# Designing a minibinder for a DUF3830 family protein

The target is a DUF3830 family protein: MKYIVLKAREIGELKARLLTDKAPETCAKFWEALPLQVSLSTWGDELYGTIPVDIGAENPREEFEIGDIAYWLQGSGFCILYGRTPASTSDKPRLISPGNPLAKIEGDVSVFKGLRGLKLTVEREEE

The starting minibinder: NNMTREEAIDMLKGIFEVLMERIERGNFSEEEKEEIIRAFEEFFDNVMEEVEEEEKEEEEENQ

Computed backbone of the complex, before any changes:
């Protein structure tokens, strides 16, 4: 199992498990690009921002589960999903257009609620 | 914050075209169509605000 660590003053540290079973190529390309500094904008209960990783479609969908991290294809985006977005049709998060599954946060995602953007460091979890 | 204004507009146009085709072909109520369009407008505004903030920062650095 490969894990990443999300670090920012506003949230502390959170771990996420890479979803290699759902999107192996996405996860591999993302892993090779770490560590990253990412500037995220807020859109409903989503934080998203462009990353310098070019990944093709892999098992894409628009609807995700709370705590998912997605790679947004149209914007080459790193997306943290913690509730409804303006595109949602249920209580589940929904991207404006399709993305690949990337990771699942292990921990309390309520720390993201109410943030107006976020600057985040993403690292491999290492011993 | 890597995206030029032209790139952002091209991306937003592509998203809008896909959404309009969903609306034309789907069995959405008028209220659902309004919700889809409103979500796009909010996303559009969000993207363009970021582009404008980056343009302002560049102007300030180039004085």
């Amino acid at each position: 199992m490969k894990y990443i660590v999300l670090k920012a003053r506003e949230i502390g540290e959170l771990k996420a498990r890479l979803l290699t079973d759902k999107a192996p190529e996405t996860c591999a390309k993302f892993w090779e690009a770490l560590p990253l500094q990412v500037s995220l904008s807020t859109w409903g209960d989503e934080l998203y921002g462009t990353i310098p990783v070019d990944i093709g479609a892999e098992n894409p969908r628009e609807e995700f589960e709370i705590g998912d991290i997605a790679y947004w294809l149209q914007g080459s985006g790193f997306c943290i999903l913690y509730g409804r977005t303006p595109a949602s049709t249920s209580d589940k998060p929904r991207l404006i257009s399709p993305g690949n599954p990337l990771a699942k946060i292990e921990g309390d995602v309520s720390v993201f609620k109410g943030l107006r953007g976020l600057k985040l460091t993403v690292e491999r979890e290492e011993e | 914050n890597n995206m030029t204004r032209e790139e952002a507009i091209d991306m937003l146009k592509g998203i809008f075209e896909v959404l309009m085709e969903r609306i034309e072909r789907g069995n959405f109520s008028e209220e659902e169509k309004e919700e889809i369009i409103r979500a796009f407008e909010e996303f559009f505004d969000n993207v363009m605000e970021e582009v404008e903030e980056e343009e302002k920062e560049e102007e300030e650095e180039n004085q």

All structures and outcomes described here are computed predictions, plausible but not confirmed by measurement.

## The binder's helices and the target's aromatic patch

Q: Is the F43L/N46Q mutant predicted to bind better than the starting design, worse, or about the same?

A: Far worse. On the binder's second helix, Phe43 nestles against target Trp43, Tyr48, Trp72 and Ile96, while Asn46 hydrogen-bonds to target Tyr48 and the Thr42 backbone. The mutant cannot be placed reliably on the target. Leucine may cover this aromatic patch poorly, and the longer glutamine may overshoot those bonds.

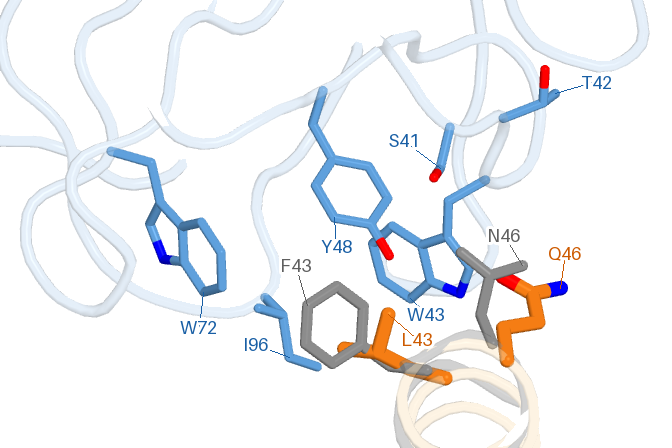
F43L and N46Q overlaid on the earlier pose, with old side chains gray, new ones orange and target residues, including Trp43, Tyr48 and Trp72, blue. In every panel, a dashed line is a polar contact in that particular model; only those that persist from model to model count as bonds in the text.

Q: Imagine changing the starting design only by N1T and N46F. How would its predicted affinity compare?

A: Much lower. Binder Asn1, in a loop, only grazes target Ser39, so it seems to have little to lose. Phenylalanine cannot make the side-chain hydrogen bonds of binder Asn46, which may be why no convincing complex forms, though neither substitution is tested alone.

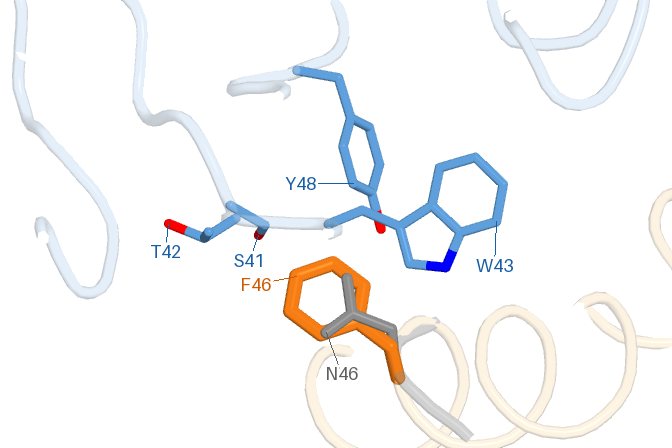
N46F overlaid on the earlier pose, beside target Ser41, Thr42, Trp43 and Tyr48.

Q: Do N1L and F43Y strengthen the binder's hold on the target?

A: No, predicted binding is far weaker, and the binder's position becomes uncertain. Tyrosine keeps the ring of binder Phe43 but adds a hydroxyl, which may be hard to accommodate among the target's aromatic side chains. Replacing binder Asn1, beside target Ser39, could also contribute.

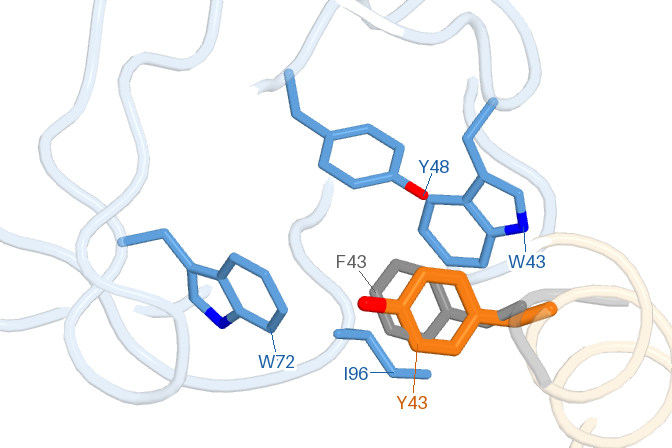
F43Y overlaid on the earlier pose, among target Trp43, Tyr48, Trp72 and Ile96.

Q: Is the A39G/N46D mutant worse at binding than the starting design?

A: Yes, it is predicted to be much worse. Binder Ala39 rests on target Pro86 and Ala87. Glycine removes its methyl group and tends to loosen helices, while aspartate puts a charge where neutral Asn46 makes its hydrogen bonds. Either could explain why no dependable binding arrangement emerges.

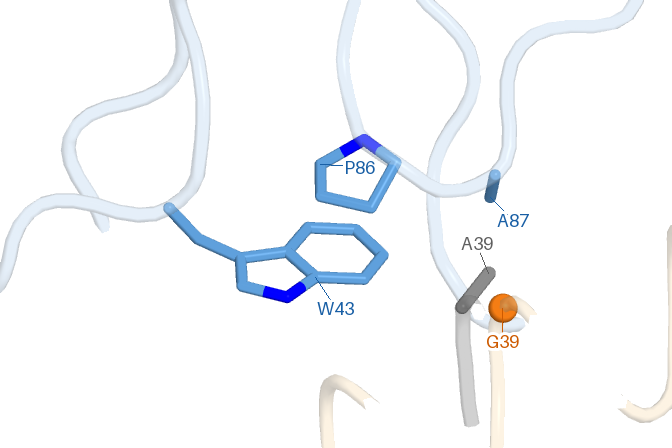
A39G beside target Trp43, Pro86 and Ala87.

Q: Would I15M with F43L be a step backward?

A: Yes, modelled binding worsens sharply. Ile15, on the binder's first helix, lies against target Gln74 and Ile96, sharing the latter with binder Phe43. The mutant has no well-defined place on the target, perhaps because the substitutions reshape a hydrophobic surface that the helices form together.

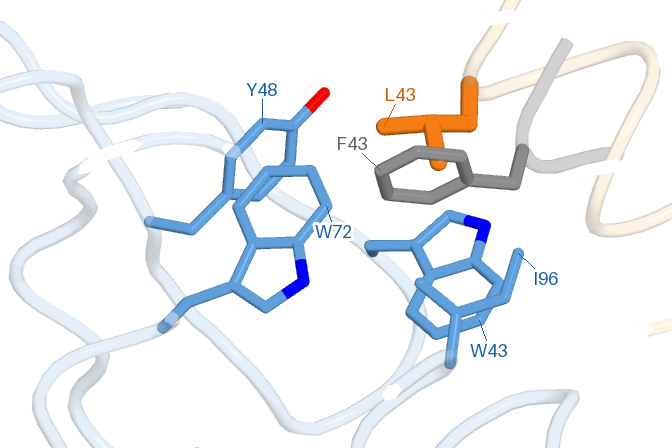
F43L among target Trp43, Tyr48, Trp72 and Ile96.

Q: Do A39N and N46H strengthen binding?

A: Yes, predicted binding is far stronger, and this mutant becomes the incumbent, the best design so far and the base for further substitutions. Binder His46 gives up the bond to the target's Thr42 backbone but keeps one to Tyr48, and now leans against both Trp43 and Tyr48. Histidine probably suits this spot because it offers both a flat ring and hydrogen bonding.

Binder Asn39 keeps contact with target Ala87 but not Pro86. Elsewhere, binder Met11 gains packing with target Gly75, and binder Glu42 a hydrogen bond to target Trp43. The credit belongs to the pair of substitutions.

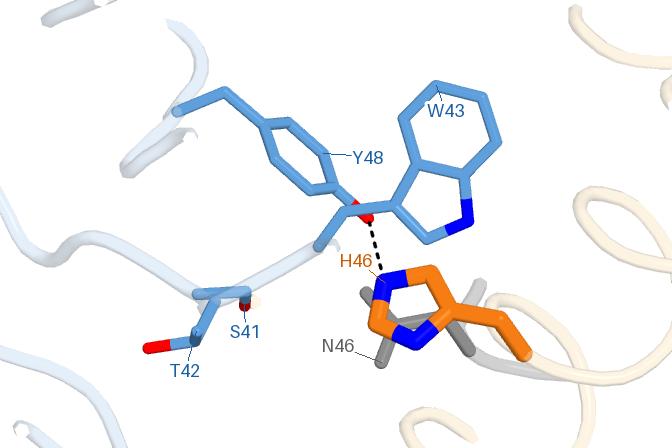
N46H beside target Ser41, Thr42, Trp43 and Tyr48.

## Around target Trp72, Gln74 and Ala87

Q: Against the new incumbent, is M11F/F43M better, worse or a tie?

A: Far worse, by prediction. Binder Met11 fits against target Trp72, Gln74 and Gly75, next to the patch that binder Phe43 covers. Swapping the two residue types leaves no trustworthy pose, suggesting that shape matters here as well as hydrophobicity.

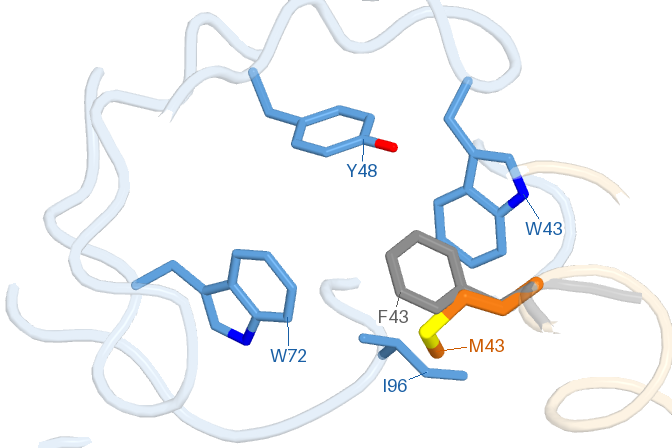
F43M overlaid on the earlier pose, among target Trp43, Tyr48, Trp72 and Ile96.

Q: Suppose the incumbent changes only by V18L and N39F. What happens to its affinity?

A: It is expected to fall steeply. Binder Val18 just brushes target Gln74 and Pro98, and binder Asn39 sits against target Ala87. Both replacements are bulkier, so crowding is one possible reason the mutant cannot be docked with confidence.

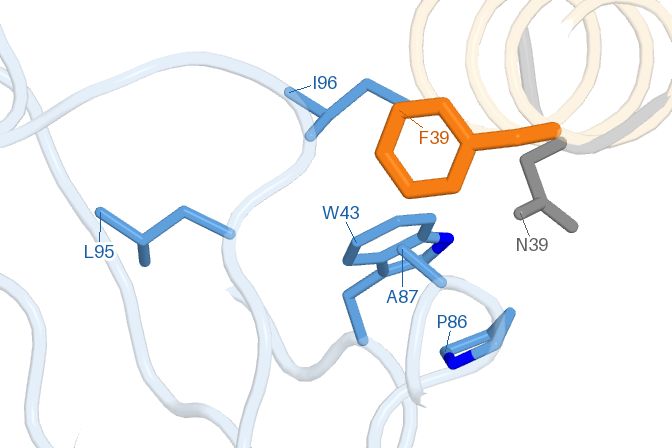
N39F overlaid on the earlier pose, near target Trp43, Pro86, Ala87 and Ile96.

Q: Do M11N and N39M tighten the binder's grip?

A: No, the predicted grip is much weaker. The binder adopts another pose, in which neither new residue keeps a lasting contact with the target. Short, polar asparagine is probably a poor stand-in for binder Met11 against target Trp72, but position 39 also loses its contact with target Ala87.

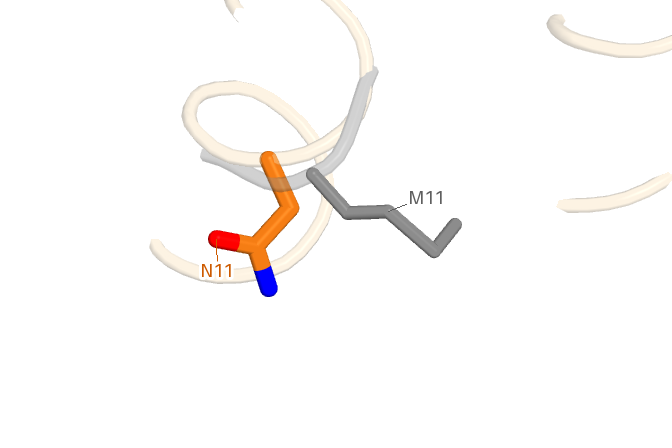
M11N with the old binder overlaid on the mutant's pose, and no target residue near enough to draw.

## The polar rim and the target's Pro86 loop

Q: Is the R22S/E35R mutant worse at binding than the incumbent?

A: No, it is predicted to be better, and both substitutions join A39N and N46H in the incumbent. Binder Arg22 forms a salt bridge with target Glu62 but also sits near the positive charge of target Arg94. Ser22 makes no persistent contact, so relief from repulsion may outweigh the lost bridge. Binder position 35 skims target Ser88 and Thr89 before, and only Thr89 after, which says little about its share of the gain.

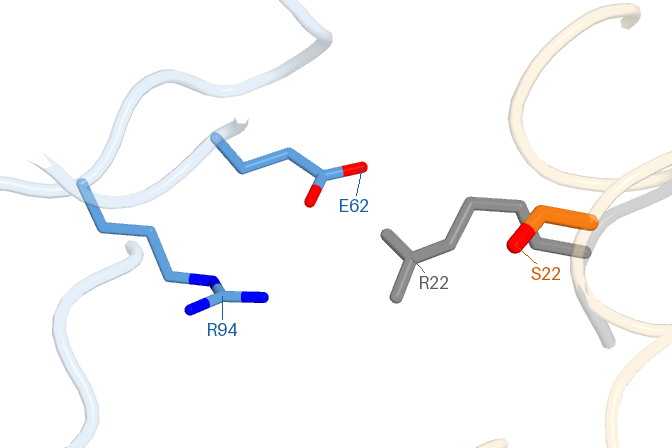
R22S beside target Glu62 and Arg94.

Q: Would S22R with N39G set this binder back?

A: Yes, computed binding worsens greatly. Binder Arg22 regains its bridge to target Glu62, but Gly39 only grazes target Trp43, Pro86, Ala87 and Ile96. Binder Asn1 loses the backbone hydrogen bonds it makes to target Ser39 in the incumbent, binder Met11 leaves target Gly75, and binder Arg35 nears the like charge of target Arg84. New packing of binder Ile36 on target Thr89, and binder Phe40 on target Ile96, apparently cannot compensate.

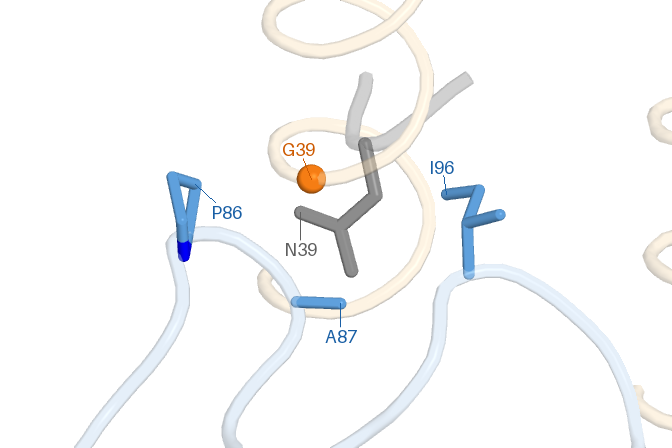
N39G beside target Pro86, Ala87 and Ile96.

Q: Does combining G14S with N39G strengthen binding?

A: No, predicted binding is far weaker. Binder Ser14 turns a glancing contact with target Gln74 into a hydrogen bond, binder Phe28 meets target Arg94, and binder Glu32 and Ile36 settle against target Thr89. Yet binder Gly39 again makes only faint contact, and the links from Asn1 to target Ser39 and from Met11 to target Gly75 again vanish. New contacts need not mean a better interface.

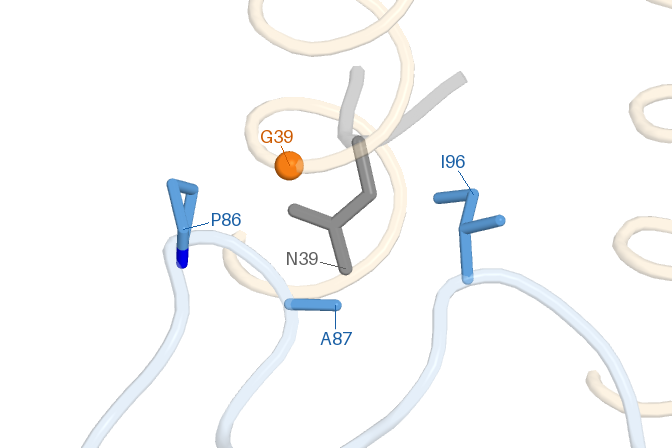
N39G with target Pro86, Ala87 and Ile96 nearby.

## The second helix and the binder's N-terminus

Q: How does E32D/F43L rate against the incumbent: better, worse or level?

A: Far worse in the prediction. The binder shifts, so that Leu43 touches target Gln74 instead of the aromatic patch. Binder position 32, previously without a stable partner, just reaches target Asp54. F43L has now fared badly with three different companions, suggesting that leucine cannot replace the ring.

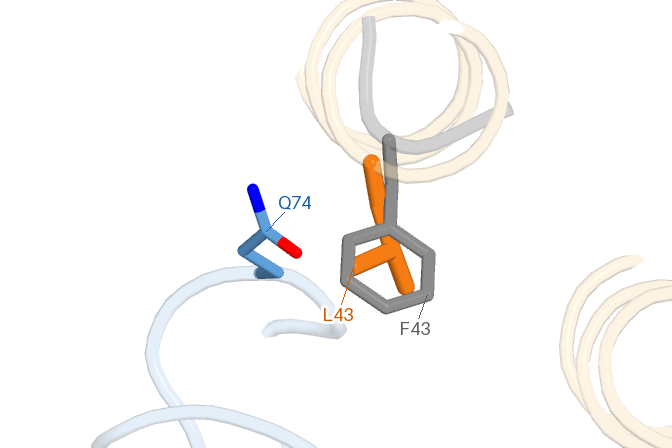
F43L near target Gln74, with the old binder overlaid on the mutant's pose.

Q: Picture the incumbent with only N2S and N39G added. Where would its affinity stand?

A: It is predicted to be much lower. Binder position 2 has no regular target contact before or after, which points toward Gly39. Firm contact with target Ala87 is lost once more, along with the links to target Ser39 and Gly75, while binder Glu32, Arg35 and Ile36 engage target Thr89. The recurring pattern suggests that glycine lets the helix settle toward that loop at the expense of contacts farther away.

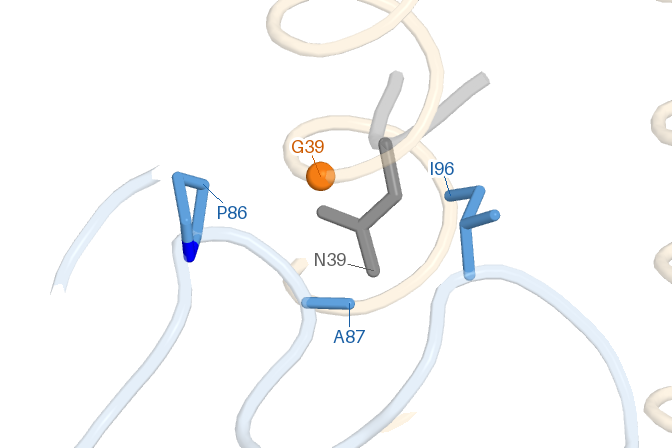
N39G and target residues Pro86, Ala87 and Ile96.

Q: Do F43I and E50D help the binder hold on?

A: No, the modelled hold is far weaker. In the incumbent, binder Phe43 covers the aromatic patch and binder Glu50 hydrogen-bonds to target Ser41. The mutant sits differently, with neither position consistently touching the target. Branched isoleucine may fit the patch poorly, and aspartate may be too short to reach the serine.

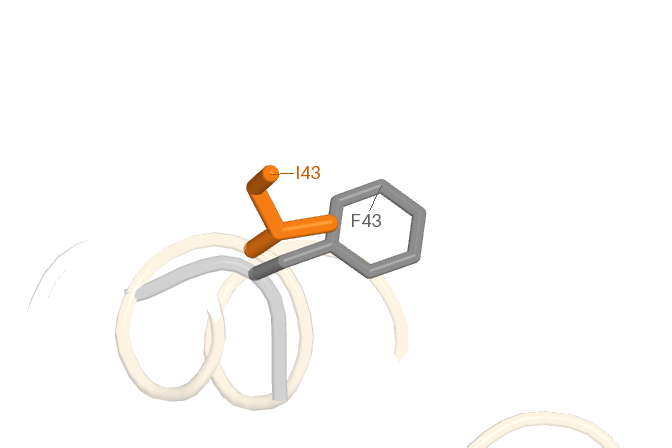
F43I with the old binder overlaid on the mutant's pose, and no target residue within drawing range.

Q: Is the N1Q/V18H mutant a poorer binder than the incumbent?

A: Yes, it is predicted to be far poorer. Binder Asn1 hydrogen-bonds through its backbone to target Ser39, and also bonds to target Ser41 and the Thr50 backbone. Gln1 merely brushes target Ser39 and Lys119, perhaps because its extra length spoils the geometry. Binder Val18, which by now rests against target Gln74, becomes a histidine that hardly touches it. Either loss could matter.

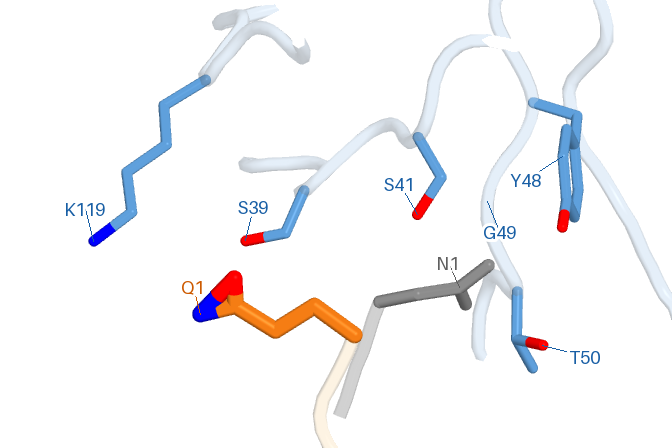
N1Q near target Ser39, Ser41, Thr50 and Lys119.

## The whole interface

The best design carries R22S, E35R, A39N and N46H, and is predicted to bind far better than the start, with a confidently modelled interface.

Its sequence: NNMTREEAIDMLKGIFEVLMESIERGNFSEEEKERIIRNFEEFFDHVMEEVEEEEKEEEEENQ

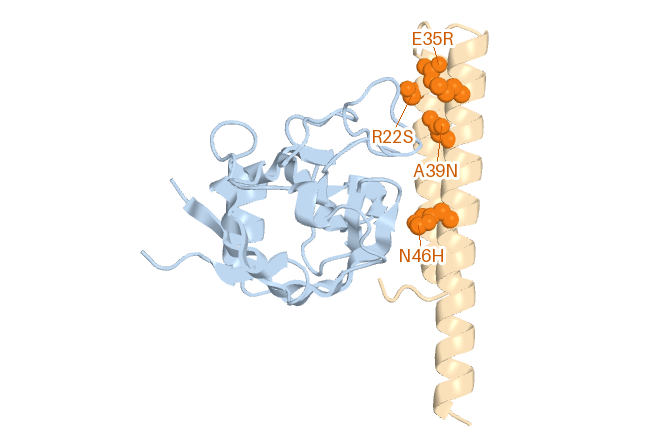
The final complex, with the target pale blue, the binder pale orange and side chains that differ from the start as orange spheres.

The predictions favor a binder with phenylalanine at position 43, covering target Trp43, Tyr48, Trp72 and Ile96. Nearby they favor histidine at binder position 46, which both packs and hydrogen-bonds, paired with a compact asparagine at 39 against target Ala87.

On the binder's first helix, hydrophobic Met11, Ile15 and Val18 together cover target Trp72, Gln74, Gly75 and Ile96. Polar residues complete the interface: binder Glu42 bonds to target Trp43, binder Glu50 to target Ser41, and binder Asn1 to the target's strands. At binder position 22, near target Arg94, a small neutral residue is favored, at least alongside Arg35.

The clearest things to avoid in the binder are glycine at 39 and replacing Phe43, even with tyrosine or another hydrophobic residue. Mutants with phenylalanine or methionine at 39, or with glutamine, aspartate or phenylalanine at 46, also fare badly, as do those that replace Asn1 or Met11, though each of these substitutions shares the blame with a partner.